Side-chain changes in a minibinder against pyridoxine/pyridoxamine 5'-phosphate oxidase

The target was bacterial pyridoxine/pyridoxamine 5'-phosphate oxidase, with the sequence: MVELGNTLTEDARWLVDFVRGTGGAVVASNSGTGAPESAYVLVAATDAGKIVFGTNAQSRKFTNITSDPRVSMVLVQDGAHEVQLEGEARVLEGSDAAPATEALAAQHPGSTDTHDPENLRVVEVTVRWASRTDTTQQPPLAAELDLR

The starting minibinder, of 75 residues, was: GKSNLKIAPAYFYIGAKNSPKAAAKFLKKKGATSFRGNLPKGKELTIEVKDKTLTIRVIDLKDKDKKEKVYKYKI

This is the structural model for those sequences.
Amino acid sequence: MVELGNTLTEDARWLVDFVRGTGGAVVASNSGTGAPESAYVLVAATDAGKIVFGTNAQSRKFTNITSDPRVSMVLVQDGAHEVQLEGEARVLEGSDAAPATEALAAQHPGSTDTHDPENLRVVEVTVRWASRTDTTQQPPLAAELDLR
Amino acid sequence: GKSNLKIAPAYFYIGAKNSPKAAAKFLKKKGATSFRGNLPKGKELTIEVKDKTLTIRVIDLKDKDKKEKVYKYKI
Repeated sequence: MVELGNTLTEDARWLVDFVRGTGGAVVASNSGTGAPESAYVLVAATDAGKIVFGTNAQSRKFTNITSDPRVSMVLVQDGAHEVQLEGEARVLEGSDAAPATEALAAQHPGSTDTHDPENLRVVEVTVRWASRTDTTQQPPLAAELDLR
Repeated sequence: GKSNLKIAPAYFYIGAKNSPKAAAKFLKKKGATSFRGNLPKGKELTIEVKDKTLTIRVIDLKDKDKKEKVYKYKI
């Protein structure tokens, strides 16, 4: 009996490296009225291919995500490399948060977190769809990632 | 051993409170038994692993009495 392991595809590994090379993203979430709302977040990636970020428990994005877990994100490097993605957000608790908090702690050592730590929450995004563009090439690269 | 660990204190604090065993393993991977760093609002964080115990100390540096919160976890 064989099941799929946690081994990342080449493209999923590329995405992890891209997220780690970028460190920030715009995340979009759904308000209770269905209006899209966006915010900039500092990001990290886990070895399992998840994108993770911290947020204040009283933020609009946290409220939105706990009500509707669907999110999209845009990451941009050097104004020339872009990833757009869609995924599902999950607020991590207890030991489930360990890989994510370790990744965030390592990725952003110089950040001054203005949030009260008691209100800091860690969110994990499972990426369902992603595409990349690279305008440093001619012709420009545009491709969907193979995340399976 | 200890060194100038380059990690974000607020995330490590949350990680240690949520999973002390994982935080201890994280320190060990960094070659350290302790960490010291600043938290927002004038607080200082110390996390130490000794004798199978992880100890978190949060000191309010703005408080004239230097009040601290201490959390101890068996690991």

All structures were modelled, and every binding outcome is a prediction drawn from them rather than a measurement.

The first variant, Y11W+I14V+A22G+F26R, was predicted to bind far more loosely than the starting design, which remained the working design. In the binder's first helix, Y11 had hydrogen-bonded to the backbone of target G54 amid L104, A105, L120 and V122, while I14 lay against target P117 and L120. The variant could not be placed reliably. Tryptophan may have overfilled this hydrophobic site, but no change was isolated.

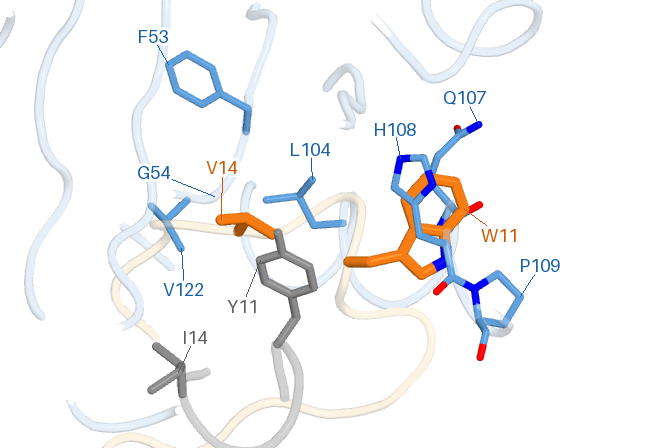
Y11W and I14V overlaid on the earlier pose near target G54, L104 and V122, with old side chains gray, new ones orange and target residues blue. Dashes in these pictures mark polar contacts in a single prediction; some don't hold up in repeat predictions, and the text doesn't count them.

With S19K+A22R+L39F+K43R, the binder was expected to bind more tightly, and this became the working design. In the second helix, A22 had only grazed the target, whereas R22 met its P99 and formed a salt bridge with E102. On the second strand, R43 paired with target D116 and E118, where lysine had held no stable contact. Loop residue K19 kept target S95 and added A98, and F39 rested on target P117. Pairing with the acidic residues plausibly helped, although the four changes were judged together.

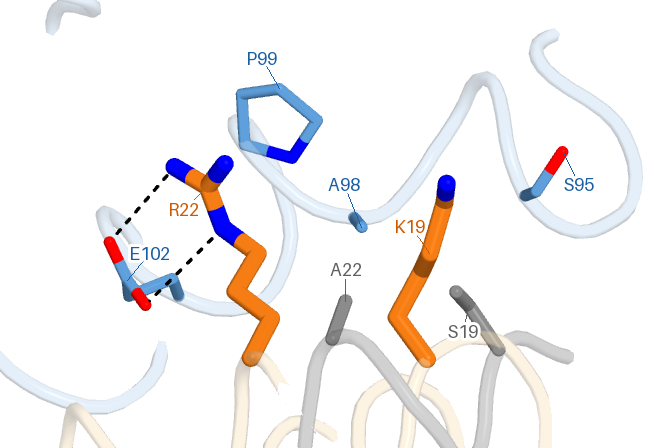
A22R and S19K beside target S95, A98, P99 and E102.

For A8Y+Y13V+R22I+F26G, the predicted result was much worse binding. Isoleucine could not preserve the salt bridge from R22 to target E102, and glycine removed the F26 ring that lay against the same glutamate. No dependable bound model emerged to show the new contacts.

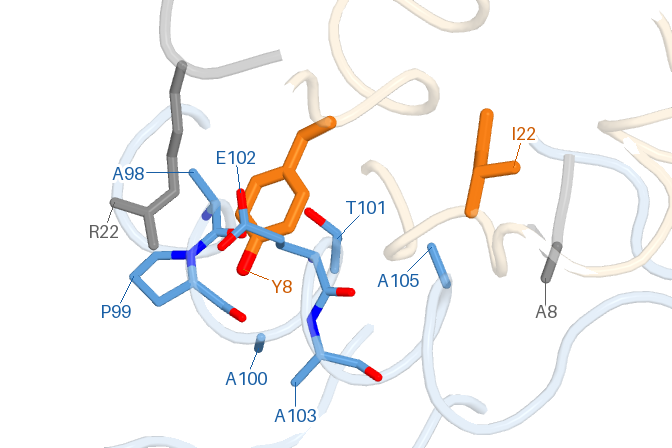
A8Y and R22I superimposed on the earlier pose, near target P99, E102 and A105.

F26L alone underperformed the working design by a wide predicted margin. Leucine in the second helix still touched target E102, as phenylalanine had, so the contacts did not explain the loss. The larger, flat ring may have covered the surface better or supported the binder's fold.

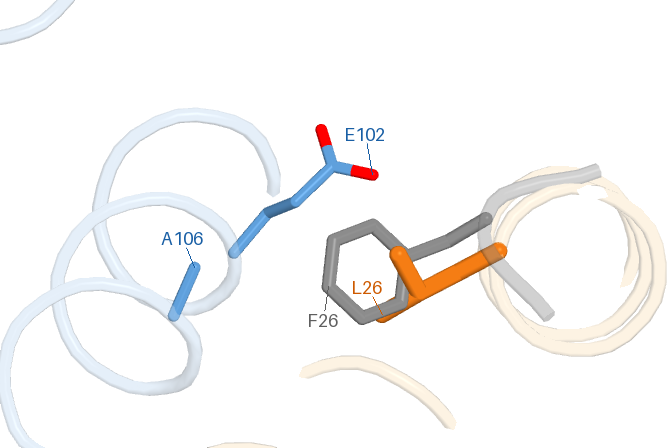
F26L next to target E102 and A106.

The K19V+R43W variant was predicted to hold the target far more loosely. K19 had lain along target S95 and A98, and R43 had bridged to target D116 and E118. Losing long, positively charged side chains probably suited this acidic surface poorly, though the variant's placement was uncertain.

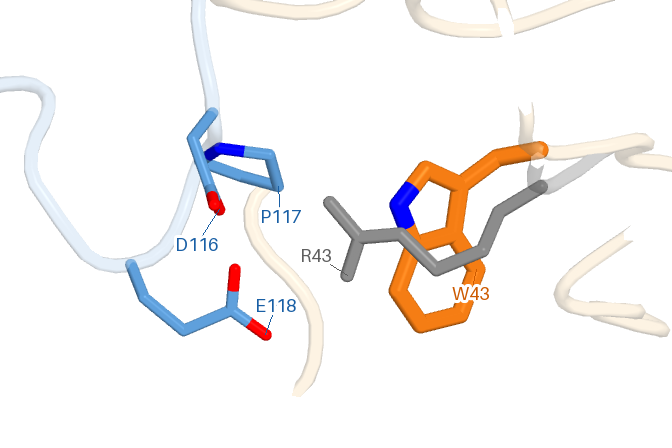
R43W overlaid on the earlier pose beside target D116, P117 and E118.

With G15F, the binder was expected to bind much less tightly. G15, in the first helix, had just brushed target T101, and the variant found no convincing bound arrangement. A rigid aromatic ring may have been too bulky where the helix passed so near the target.

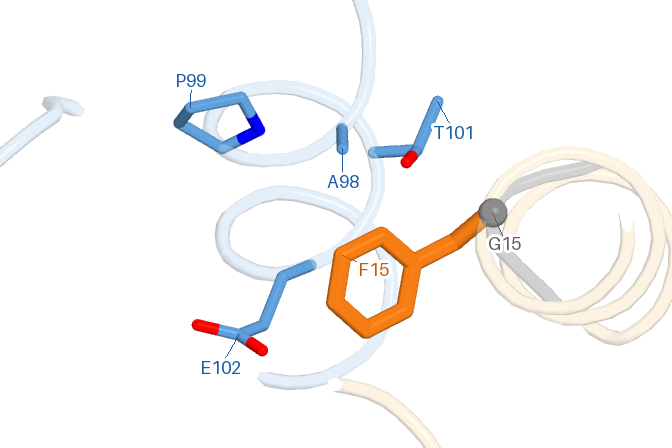
G15F set on the earlier pose, with target A98, P99, T101 and E102.

For K6N+G15L+R22A+P40S, far weaker binding was predicted. Loop residue K6 had rested on target P109, and P40, in the first strand, on the target loop from D113 to D116. The variant altered both, added bulk at position 15 and removed the charge of R22, but without a reliable complex these effects could not be separated.

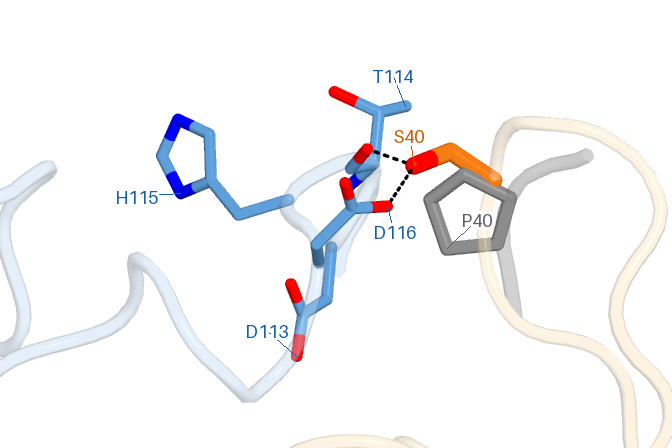
P40S alongside target D113, T114, H115 and D116.

Set against the working design, N18Q fell short in predicted binding. N18, in the first helix, had hydrogen-bonded to the backbone of target G94; glutamine stayed in contact but lost the bond. Its extra methylene presumably carried the amide out of position.

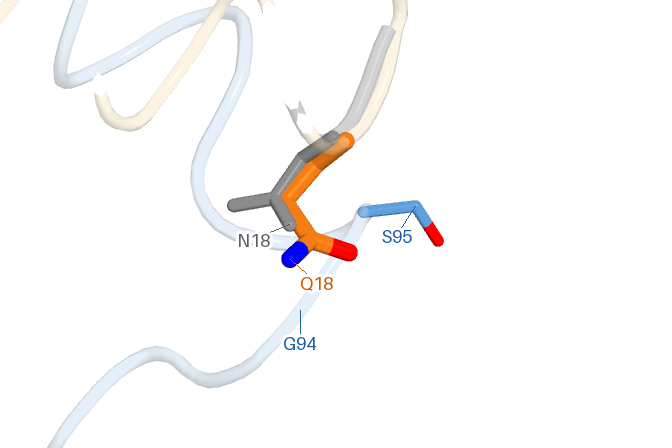
N18Q near target G94 and S95.

Y13V gave a binder modelled to bind far more loosely. Valine, in the first helix, still touched target P117, while binder N18 lost its hydrogen bond to target G94 and binder F26 gained contact with target A105. Aromatic rings stack well on proline and valine favors helices poorly, so weaker packing or a shifted helix could have been responsible.

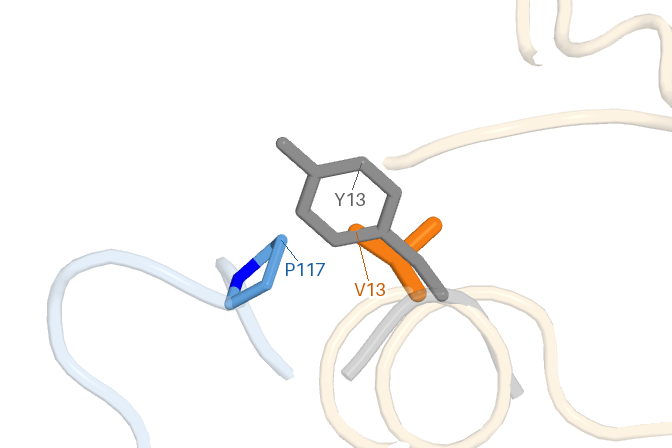
Y13V beside target P117.

With P40A, tighter binding was expected, and the change was carried forward. Proline had only leaned on the target loop from D113 to D116, whereas alanine stayed against it and formed backbone hydrogen bonds with D113 and H115. Proline lacks an amide hydrogen and restricts the main chain, so replacing it probably let the strand pair with this loop.

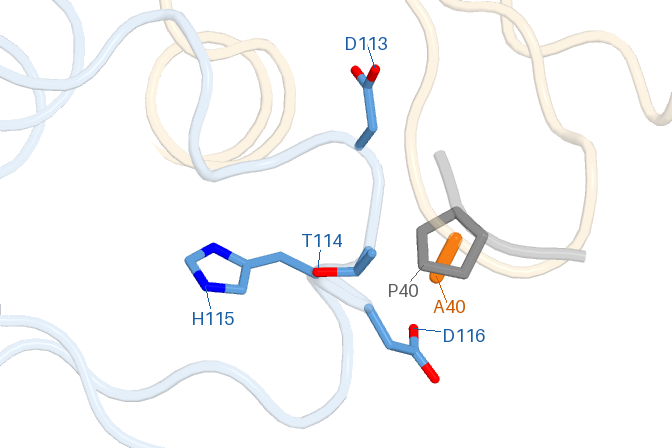
P40A with target residues D113 to D116.

For P9G+Y11F+R22A+A40P, the prediction was much poorer binding. The changes removed the Y11 hydroxyl, the likely partner of target G54, along with the charge facing target E102. They also restored proline at 40 and put flexible glycine in the first helix, near target T112. No trustworthy complex was obtained, and any of these could have contributed.

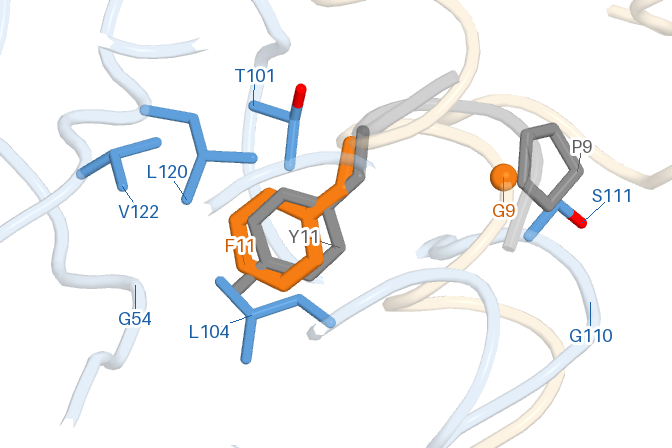
Y11F and P9G among target G54, L104, S111, L120 and V122.

G15F+N18Q stood far below the working design in predicted binding. It could not be positioned with confidence, but each change had already been unfavorable alone. Crowding near target T101 and loss of the hydrogen bond to target G94 were plausible causes.

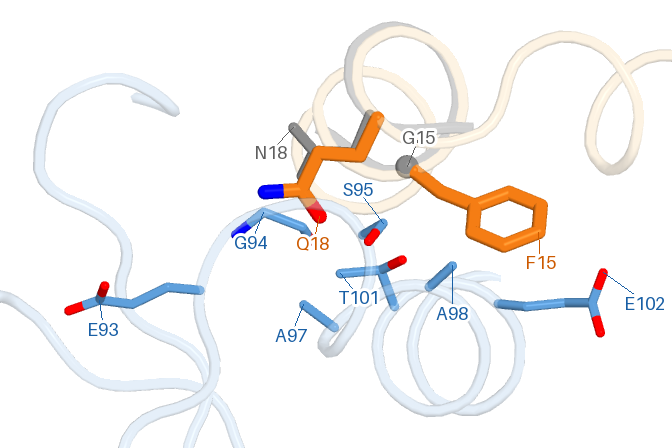
N18Q and G15F superimposed on the earlier pose, near target G94, A98 and T101.

G15F alone, now in the design carrying A40, was again predicted to bind far more loosely. No reliable arrangement emerged, suggesting that the new backbone pairing could not offset a ring placed where glycine had skimmed target T101.

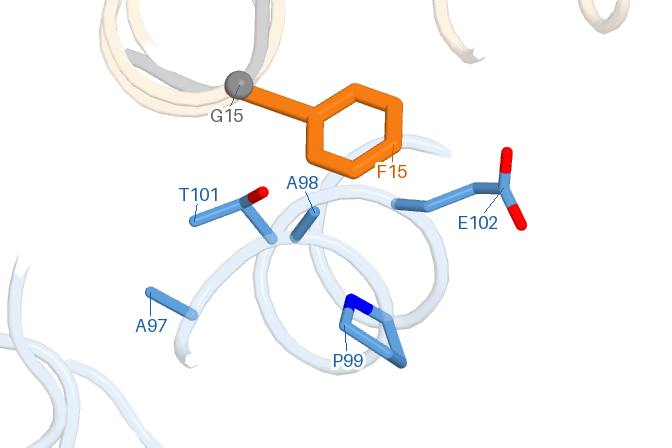
G15F overlaid on the earlier pose by target A97, A98, T101 and E102.

With A8Y, the binder was expected to bind much less tightly. This loop position kept its backbone hydrogen bond and packing with target A105, and tyrosine added contact with target H108 and a hydrogen bond to H115. The contacts therefore did not account for the loss; fitting the ring may have strained the loop.

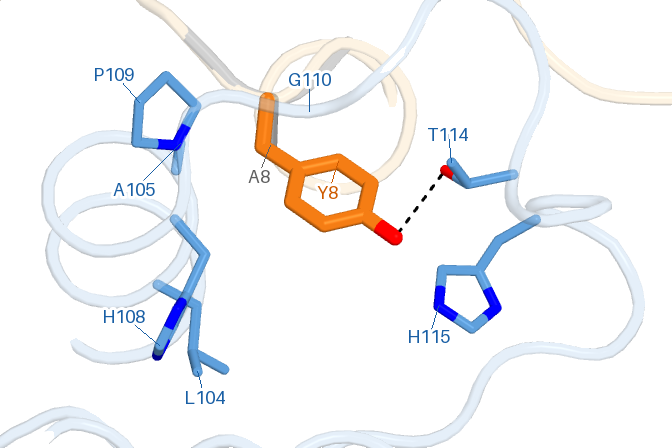
A8Y near target A105, H108 and H115.

The expected outcome of K6R+A8G was far worse binding. K6 had lain on target P109 and A8 on target A105, and the variant's own position was unresolved. Arginine preserved the charge, while glycine lost a methyl group and may have loosened the loop, but neither was tested alone.

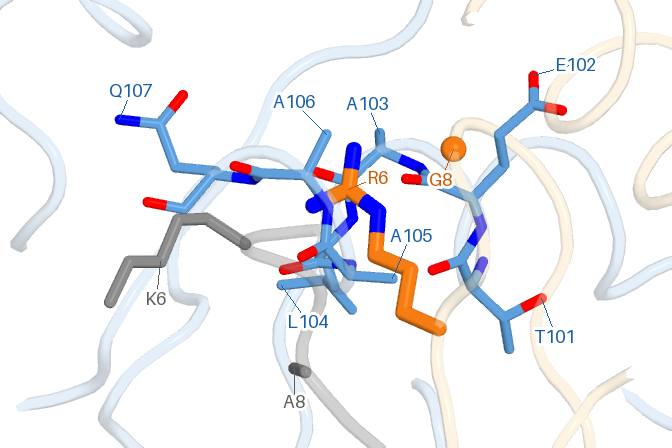
K6R and A8G set on the earlier pose, along target T101 to Q107.

K6M+A8L+R22H+A40Y was computed to underperform the working design greatly. Bulky residues replaced the alanines whose backbones bonded to target A105, D113 and H115, and histidine was unlikely to sustain the salt bridge to target E102. With no credible bound model, these explanations remained conjecture.

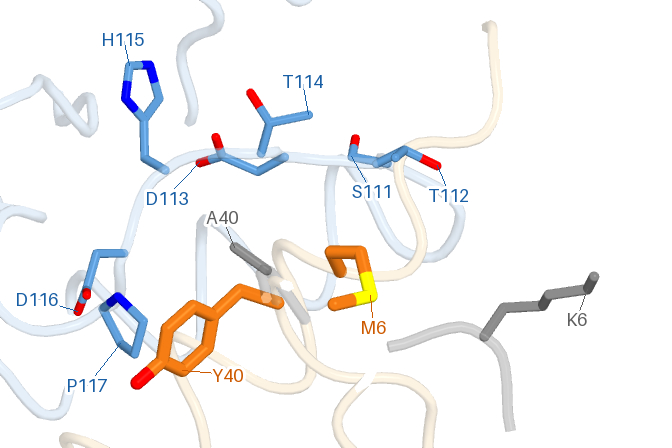
A40Y and K6M with target residues S111 to P117.

The I7L+F39L variant was predicted to bind more tightly and became the working design. In the binder's loop, L7 reached target A106 as well as A105, which isoleucine had already touched. Position 39, restored to leucine, stayed on target P117, and A40 lost its backbone bond to target H115. Leucine's different branching may have fitted the target's alanines better, although either change could have supplied the gain.

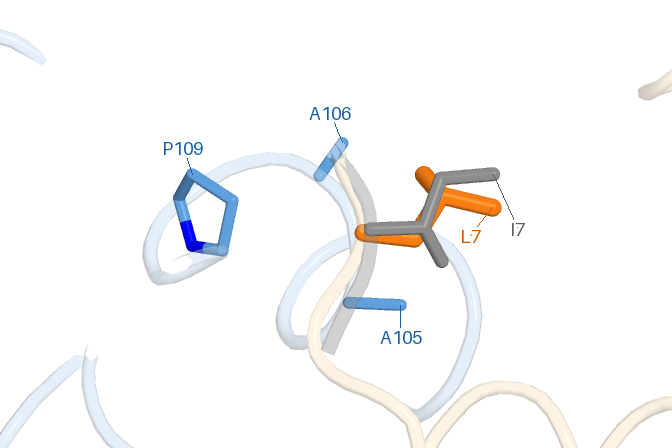
I7L beside target A105, A106 and P109.

With L7I+F12L+G15L+R22A, the binder was expected to bind less tightly. I7 and L12 only grazed target A105, and A22 held no lasting contact. L15, however, settled against target A98 and E102, and binder K29 took up a salt bridge to E102. Position 15 could thus accommodate leucine here, perhaps helped by the removal of R22, although the earlier variant sharing those two changes had yielded no reliable complex.

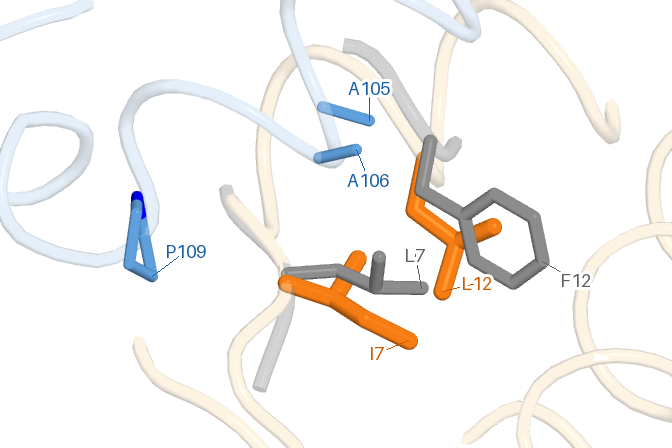
L7I and F12L near target A105, A106 and P109.

For R22A alone, the prediction was worse binding. Arginine had lain across target A98 and P99 and paired with E102, and alanine kept none of these contacts. This isolated a contribution from R22, probably through both its long aliphatic stem and its charge.

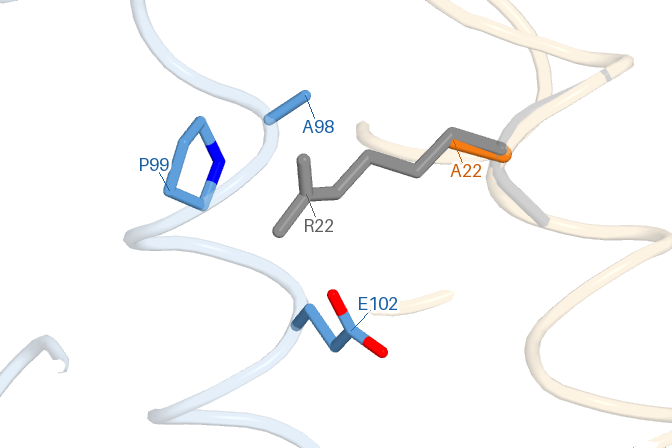
R22A with target A98, P99 and E102.

The best design overall carried I7L+S19K+A22R+P40A+K43R. It had a confidently modelled interface and was predicted to bind far better than the start. Its sequence was: GKSNLKLAPAYFYIGAKNKPKRAAKFLKKKGATSFRGNLAKGRELTIEVKDKTLTIRVIDLKDKDKKEKVYKYKI

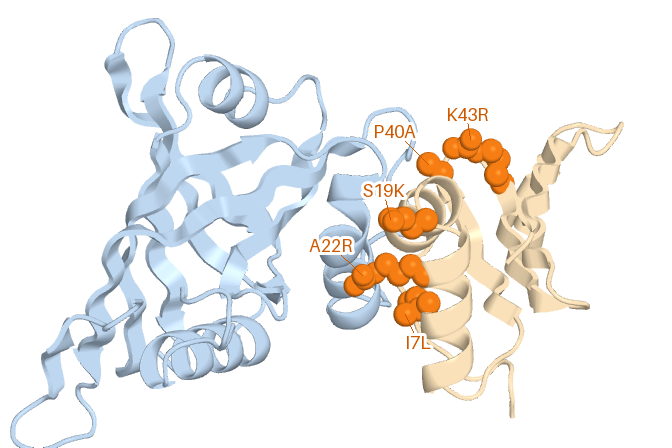
The whole final complex, with the target pale blue, the binder pale orange and side chains that differ from the start as orange spheres.

Taken together, the predictions favored a hydrophobic center carried by the binder's first helix. Y11 sat among target L104, A105, L120 and V122 while bonding to G54, and Y13 and I14 covered target P117, although of these three only Y13 was varied alone. Around them, the models preferred asparagine at 18 for the backbone of target G94, phenylalanine at 26, and alanine at 8 and 40, where the binder's main chain bonded to the target's. Leucines at 7 and 39 were favored as a pair. Long basic side chains suited the rim, with R22 facing target E102, R43 facing target D116 and E118, and K19 lying along target S95 and A98; the evidence was most direct for R22.

The predictions argued against aromatic bulk at binder positions 8 and 15, proline at 40, a longer amide at 18, smaller aliphatic residues in place of the rings at 13 and 26, and truncation of R22. They favored side chains that fitted the space available, since added contacts alone did not ensure tighter predicted binding.